# Nanobody designs against a bacterial VRR-NUC domain

The nanobody covers one face of a helix near the N-terminus of the target, a bacterial VRR-NUC domain-containing protein, and reaches across to a neighbouring strand and loop. This surface mixes charged, polar and hydrophobic side chains. All structures and binding outcomes described here come from computation, not measurement.

Target sequence: MRERDIQALIKQYLQLKGWFVVKIHQSLGSYRGIADLYALKDGEHVWIEVKTPKGRTSKYQERFKEEIESHGGRYIVARGIEDLQKAGL

Starting nanobody sequence: QVQLVESGGGLVQAGGSLRLSCGASGTTDGIDSYGWYRQASGKQRELVASITRGDIPLYADSVKGRFTISRDNAKNTVYLQMNSLKPEDTAVYYCKAEEDDEYGDYDYWGQGTQVTVSS

Predicted complex (target, then binder):
Amino acid sequence: MRERDIQALIKQYLQLKGWFVVKIHQSLGSYRGIADLYALKDGEHVWIEVKTPKGRTSKYQERFKEEIESHGGRYIVARGIEDLQKAGL
Amino acid sequence: QVQLVESGGGLVQAGGSLRLSCGASGTTDGIDSYGWYRQASGKQRELVASITRGDIPLYADSVKGRFTISRDNAKNTVYLQMNSLKPEDTAVYYCKAEEDDEYGDYDYWGQGTQVTVSS
């Protein structure tokens, strides 16, 4: 399953659970390492990095994760719906 | 650009069945997923069922076991088979296509088709 397909599945799952989900499109000027998805529900914010089963987190993605978590944010690396379920989503 | 046209709505008695169709035309290569949403009078639009490019379906709990989403790539058509219909399924049903590329994402919506389930 390609990363794009996994991302679409995760977005649809979160939408079914009542989350407002925005895909983050990287371009010139984007924060380097920014997550793939941002989700909001009832004031709760979640950043989601989507990976294939073999995919690795880059140095820039790890830095973004650290910035989010150090500011009290929630960051999840998801390889499928199961990872979201384990995180209580 | 993608254009979506829904059909198959109508009046049906409780316990009955309907099959909705969503025909997609235009440049459909980039569509990552299709979804069926519904909006009852005075309520917010809600996602009912979705299907990814990989043909993986997801369903709202309220319709699991009764509704089936499917698609026919040769016809560029997405279907919603609705069985065991209940009065609470009464709504306008909308087809949505989500397209995604490096520089943006695009949501395409149909105009909707009315489904009315009488008791």

Residues are numbered sequentially along each chain, without an antibody numbering scheme. In the starting model, the binder's CDR1 meets target Arg4 and Gln12, CDR2 lies along the helix around Leu9, and CDR3 reaches Lys11, Lys23 and His25. Each design makes one or two replacements in the current lead, which is initially the starting nanobody.

## 1. I56T

Binder Ile56, in CDR2, rests against target Met1 and Leu9 and is replaced by the smaller, more polar threonine. Predicted affinity is essentially unchanged, so the starting nanobody remains the lead. Thr56 keeps the Leu9 contact but loses Met1, and binder Arg53 comes near the similarly charged target Arg2. The Met1 contact appears to contribute little.

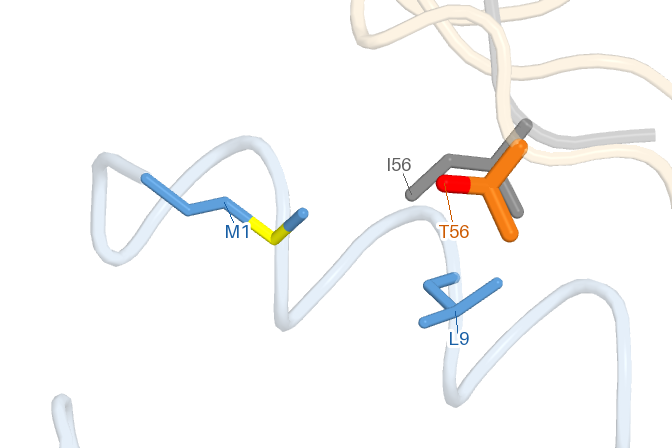
I56T is shown with target Met1 and Leu9, with the old side chain in gray, the new one in orange and target residues in blue. Only one of the repeated predictions is pictured each time, with dashes for its possible hydrogen bonds; the discussion ignores those that don't recur across predictions.

## 2. S50Y and D105E

Binder Ser50, in CDR2, hydrogen-bonds to target Gln12, while Asp105, in CDR3, only grazes Lys11, Lys23 and His25. With tyrosine and glutamate at these positions, predicted affinity increases, and this design becomes the current lead.

Tyr50 gives up the hydrogen bond but covers target Ala8, Leu9 and Gln12, and neighbouring binder Thr52 gains a hydrogen bond to Asp5. Glu105 forms a salt bridge with target Lys11, lies against Lys23 and hydrogen-bonds to its backbone. Its extra methylene probably brings the carboxylate within reach of these partners, although either replacement could account for the gain.

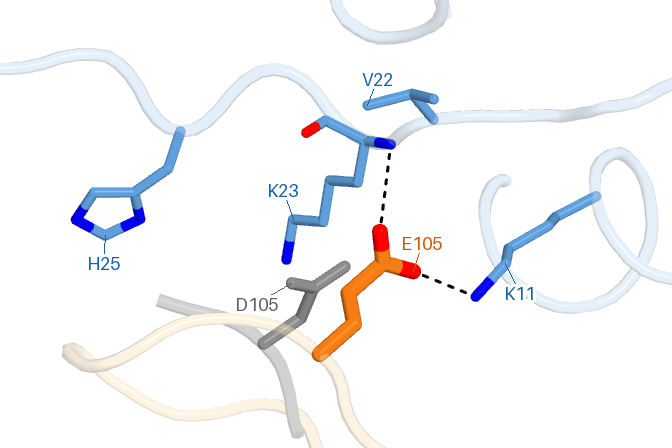
D105E is shown with target Lys11, Val22, Lys23 and His25.

## 3. G54D

The backbone of binder Gly54, in CDR2, hydrogen-bonds to target Asp5. Aspartate here decreases predicted affinity sharply, and the design is dropped. No reliable bound arrangement emerges. A side chain may disturb the loop as it sits in this lead, and a negative charge beside Asp5 could add repulsion.

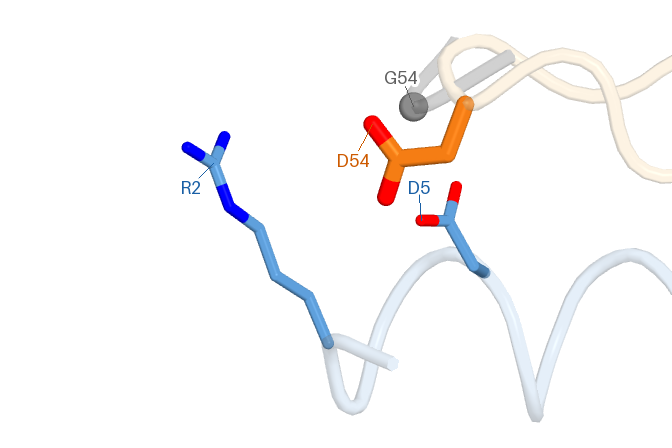
G54D is shown with target Arg2 and Asp5.

## 4. Y50L and T52Y

In CDR2, binder Tyr50 covers target Ala8, Leu9 and Gln12, and Thr52 touches Leu9 and hydrogen-bonds to Asp5. Changing them to leucine and tyrosine brings a large decrease in predicted affinity, so neither is kept. The model cannot place this binder with confidence. A bulky ring at position 52 may crowd the helix, but its effect cannot be separated from that of Leu50.

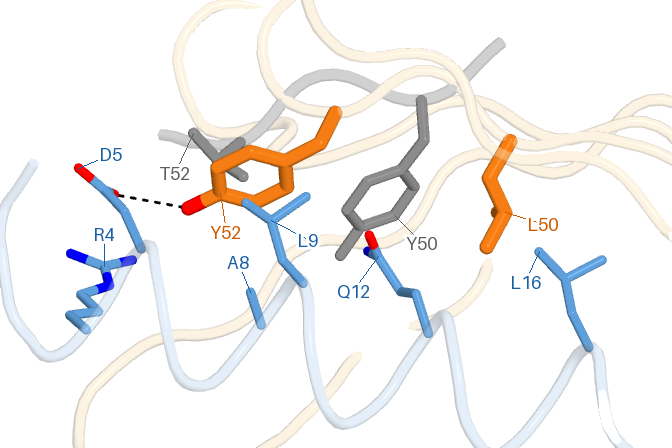
Y50L and T52Y are shown with target Arg4, Asp5, Ala8, Leu9, Gln12 and Leu16.

## 5. G54A

Binder Gly54, whose backbone bonds to target Asp5, now receives just a methyl group. Predicted affinity decreases steeply, and the current lead stands. The binding geometry is again uncertain. Since alanine is neutral, charge alone cannot explain both results at this position. The loop may have little room for a side chain while Tyr50 is present.

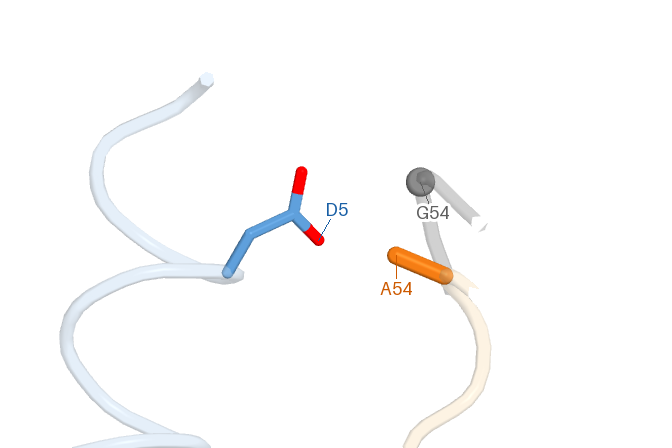
G54A is shown with target Asp5.

## 6. Y50S and G54V

Binder Tyr50, which spans target Ala8, Leu9 and Gln12, returns to serine, and Gly54, beside Asp5, becomes valine. The pair increases predicted affinity and is carried forward as the current lead.

Val54 rests against target Asp5 in place of the backbone hydrogen bond, and binder Thr52 loses its hold on that residue. Ser50 touches only Gln12, while binder Ser33 hydrogen-bonds to Gln12 and framework Leu47 regains contact with Gln15. Valine is accommodated where the smaller alanine was not, which suggests that removing Tyr50 lets CDR2 settle differently. Neither replacement is tested alone in this background.

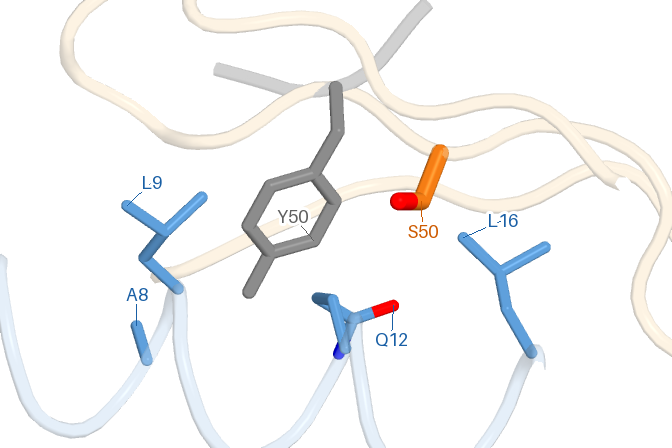
Y50S is shown with target Ala8, Leu9, Gln12 and Leu16.

## 7. L58M and E98L

Binder Leu58, in CDR2, sits among target Leu9, Gln12, Tyr13, Leu16 and Ile81. Glu98, in CDR3, forms a salt bridge with Lys11 and hydrogen bonds with Gln12 and Gln15. Methionine and leucine in their places greatly decrease predicted affinity and are not adopted.

Met58 retains the same neighbours, whereas Leu98 makes only a glancing contact with Lys11. The loss of the glutamate's polar interactions is the likelier cause, though this pair cannot establish that.

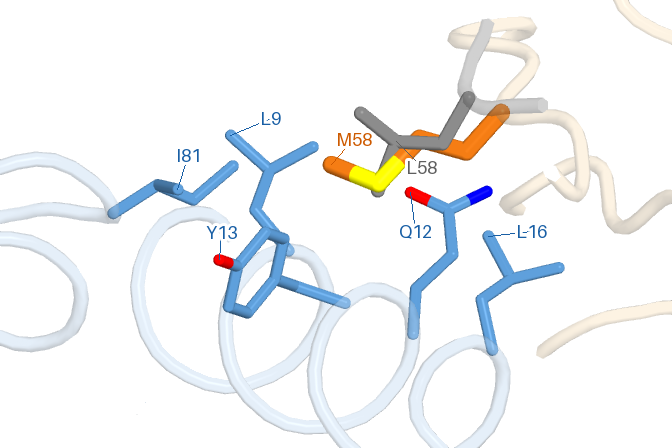
L58M is shown with target Leu9, Gln12, Tyr13, Leu16 and Ile81.

## 8. L58P and Y59R

Binder Leu58 occupies the largely hydrophobic patch around target Leu9, Tyr13, Leu16 and Ile81, and adjacent Tyr59 just brushes Leu16. When they become proline and arginine, predicted affinity decreases substantially, leaving the lead unchanged.

Neither new residue keeps a consistent contact with the target, and the binder shifts position. Proline probably fails to fill the patch and may distort the CDR2 backbone, although Arg59 could also contribute.

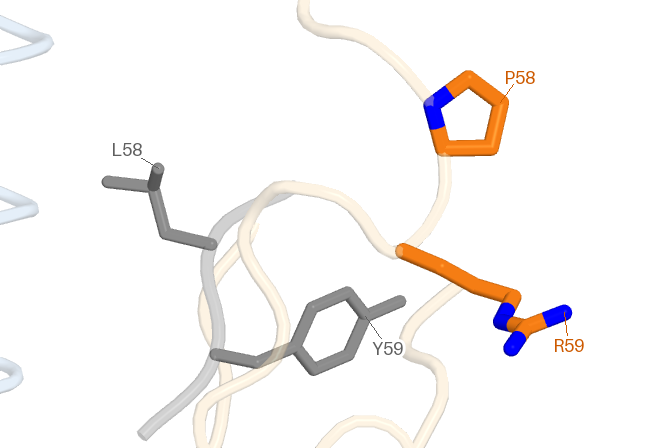
L58P and Y59R are shown with the old binder laid onto the new pose, and no target residue is close enough to be drawn.

## 9. S33E and Y59F

Binder Ser33, in CDR1, touches and hydrogen-bonds to target Gln12, while Tyr59 lies at the edge of Leu16. The design carrying glutamate and phenylalanine shows a large decrease in predicted affinity and is set aside.

Both new residues preserve these contacts, but binder Thr52 and Ile56 lose touch with target Leu9. The longer, charged Glu33 may push CDR2 off the helix. The local contacts do not explain the result, and Phe59 cannot be ruled out.

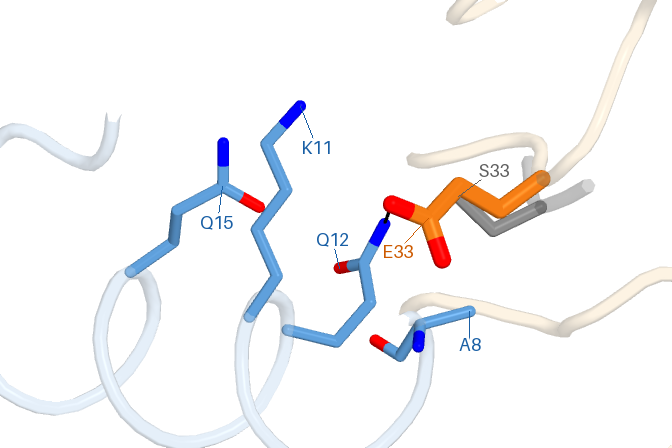
S33E is shown with target Ala8, Lys11, Gln12 and Gln15.

## 10. D101T

In the current lead, binder Asp101 of CDR3 has only a marginal contact with target His25. Threonine leaves predicted affinity about level and is not carried forward. Thr101 is equally peripheral, so the charge here seems dispensable. Elsewhere, binder Gly30 gains a backbone hydrogen bond to target Arg4, and Glu98 loses its bond to Gln15.

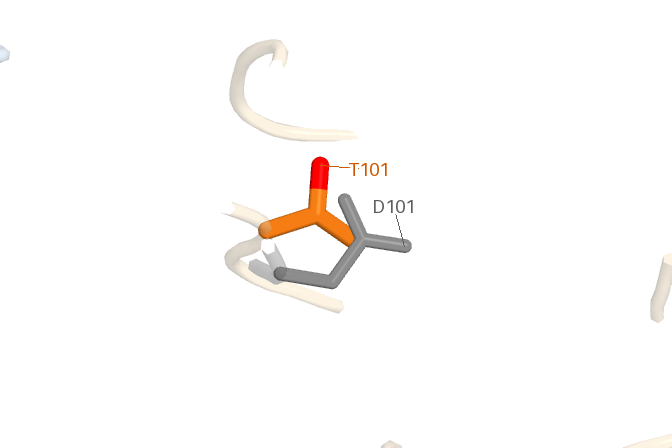
D101T is shown with no target residue close enough to be drawn.

## 11. D32T and E98D

Binder Asp32, in CDR1, forms a salt bridge with target Arg4, and Glu98 engages Lys11, Gln12 and Gln15. With threonine and aspartate substituted, predicted affinity decreases, and the current lead is retained.

Thr32 loses the salt bridge and only skims target Ala8. Asp98 still hydrogen-bonds to Gln12 but no longer engages Lys11 or Gln15, probably because it is too short. Either loss could be responsible.

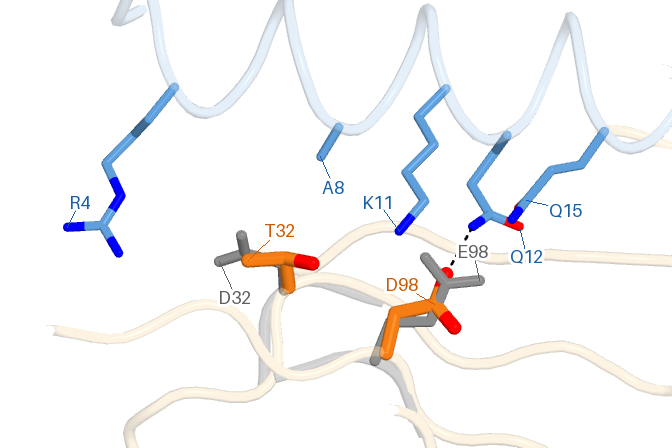
E98D and D32T are shown with target Arg4, Ala8, Lys11, Gln12 and Gln15.

## 12. S50K

Binder Ser50 lies against target Gln12 and is replaced by lysine. A steep decrease in predicted affinity follows, and serine stays. The prediction yields no dependable complex. Tyrosine was accommodated here in an earlier lead, so size alone is an incomplete explanation. Burying a positive charge against the helix is plausibly costly.

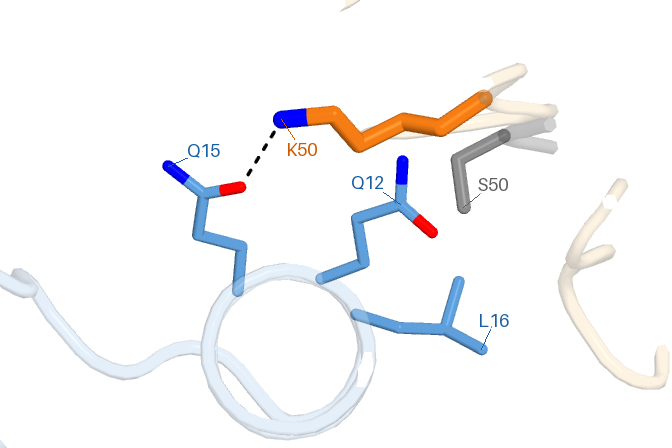
S50K is shown with target Gln12, Gln15 and Leu16.

## 13. S33A

Alanine removes the hydroxyl of binder Ser33, which hydrogen-bonds to target Gln12. Predicted affinity increases, making this design the current lead.

Ala33 still sits against Gln12, and binder Gly30 gains a backbone hydrogen bond to target Arg4. The serine's bond may not have repaid the cost of taking a hydroxyl out of water, particularly as binder Glu98 already bonds to Gln12. The Gly30 bond is a weaker explanation, since it also appears with D101T without a gain.

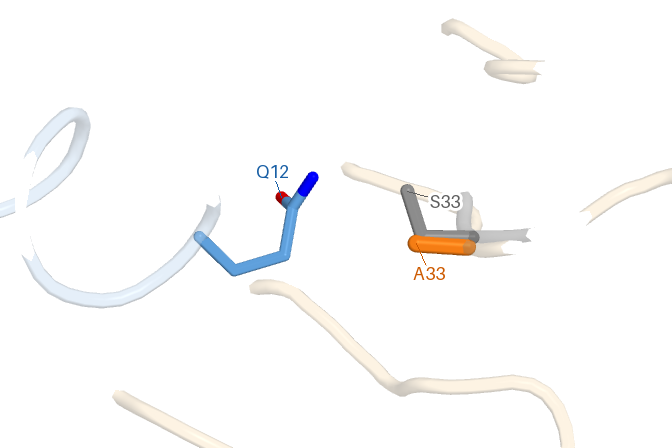
S33A is shown with target Gln12.

## 14. E98L

Binder Glu98, the partner of target Lys11, Gln12 and Gln15, is now replaced by leucine on its own. This decreases predicted affinity sharply, so the glutamate is kept.

Leu98 scarcely reaches Lys11. Binder Asp100 also loses its hydrogen bond to target His25, Glu105 its bond to the Lys23 backbone, and Leu47 its contact with Gln15. Glu98 therefore seems both to grip the helix and to position the rest of CDR3. Its loss could alone account for the result of design 7.

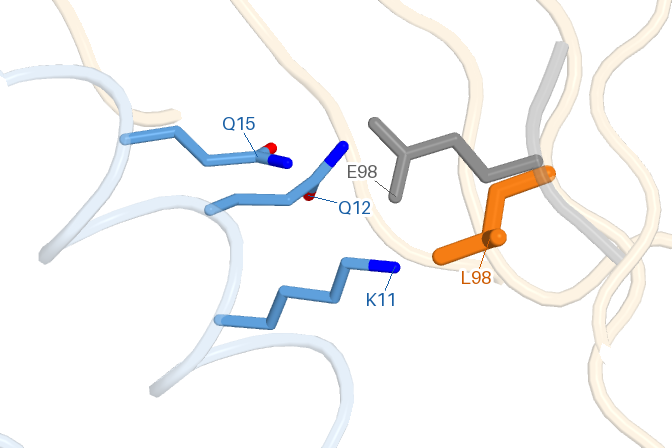
E98L is shown with target Lys11, Gln12 and Gln15.

## 15. D100N and E102Y

In CDR3, binder Asp100 forms a salt bridge with target Lys23, a hydrogen bond with His25 and a backbone hydrogen bond with Arg4. Glu102 has no persistent partner on the target. Asparagine and tyrosine make little difference to predicted affinity, and the lead stays as it is.

Asn100 loses the salt bridge but keeps both hydrogen bonds and still touches Lys23, while Tyr102 grazes His25. The bond from binder Gly30 to Arg4 disappears. Shape and hydrogen bonding may matter more than charge at position 100, unless Tyr102 masks a loss.

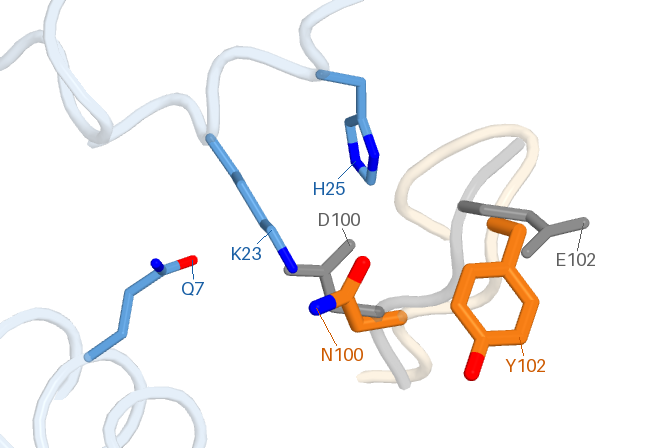
D100N and E102Y are shown with target Gln7, Lys23 and His25.

## 16. D32T

Binder Asp32, which pairs with target Arg4, becomes threonine with no accompanying replacement. Predicted affinity holds roughly steady, and the design is not adopted.

Thr32 only brushes target Ala8, and both the salt bridge and the Gly30 bond to Arg4 are lost. These interactions evidently add little, perhaps because water competes for them. This points to E98D as the main cause of the decrease in design 11, although the backgrounds differ at position 33.

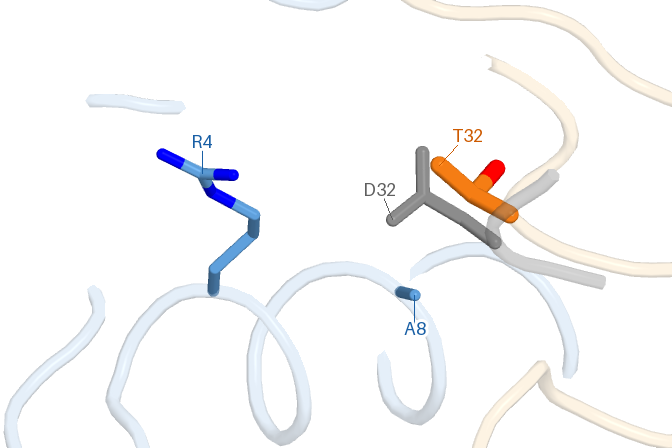
D32T is shown with target Arg4 and Ala8.

## The final design

Design 13 is the best overall. It differs from the starting nanobody by S33A, G54V and D105E, with a confidently modelled interface and much higher predicted affinity.

Final nanobody sequence: QVQLVESGGGLVQAGGSLRLSCGASGTTDGIDAYGWYRQASGKQRELVASITRVDIPLYADSVKGRFTISRDNAKNTVYLQMNSLKPEDTAVYYCKAEEDDEYGEYDYWGQGTQVTVSS

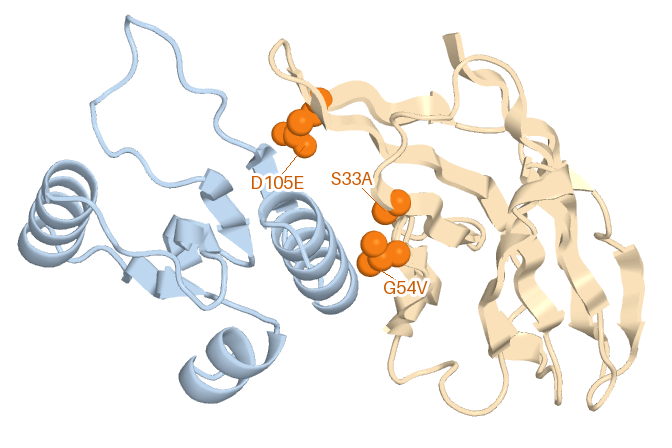
The final complex is shown with the target in pale blue, the binder in pale orange and the side chains that differ from the start as orange spheres.

## What the predictions favor

The predictions favor a binder that combines long acidic side chains at target Lys11 with hydrophobic cover of the patch formed by Leu9, Tyr13, Leu16 and Ile81. The clearest requirement is glutamate at binder position 98, where it reaches Lys11, Gln12 and Gln15. Glu105 links Lys11 to Lys23, and Leu58 fills the hydrophobic patch with Leu47 alongside, though their individual contributions are not isolated.

Against target Gln12, small, uncharged binder residues do best: alanine at 33 and serine at 50. Valine at 54 suits the surface at Asp5 when paired with Ser50. Positions 32, 56 and 101 each accept threonine, and position 100 appears to accept asparagine, in all cases without a predicted gain.

The replacements to avoid are leucine and probably aspartate at 98, lysine at 50, and alanine or aspartate at 54 alongside Tyr50. Glutamate at 33, tyrosine at 52 and proline at 58 are also suspect, but each is seen only together with another replacement.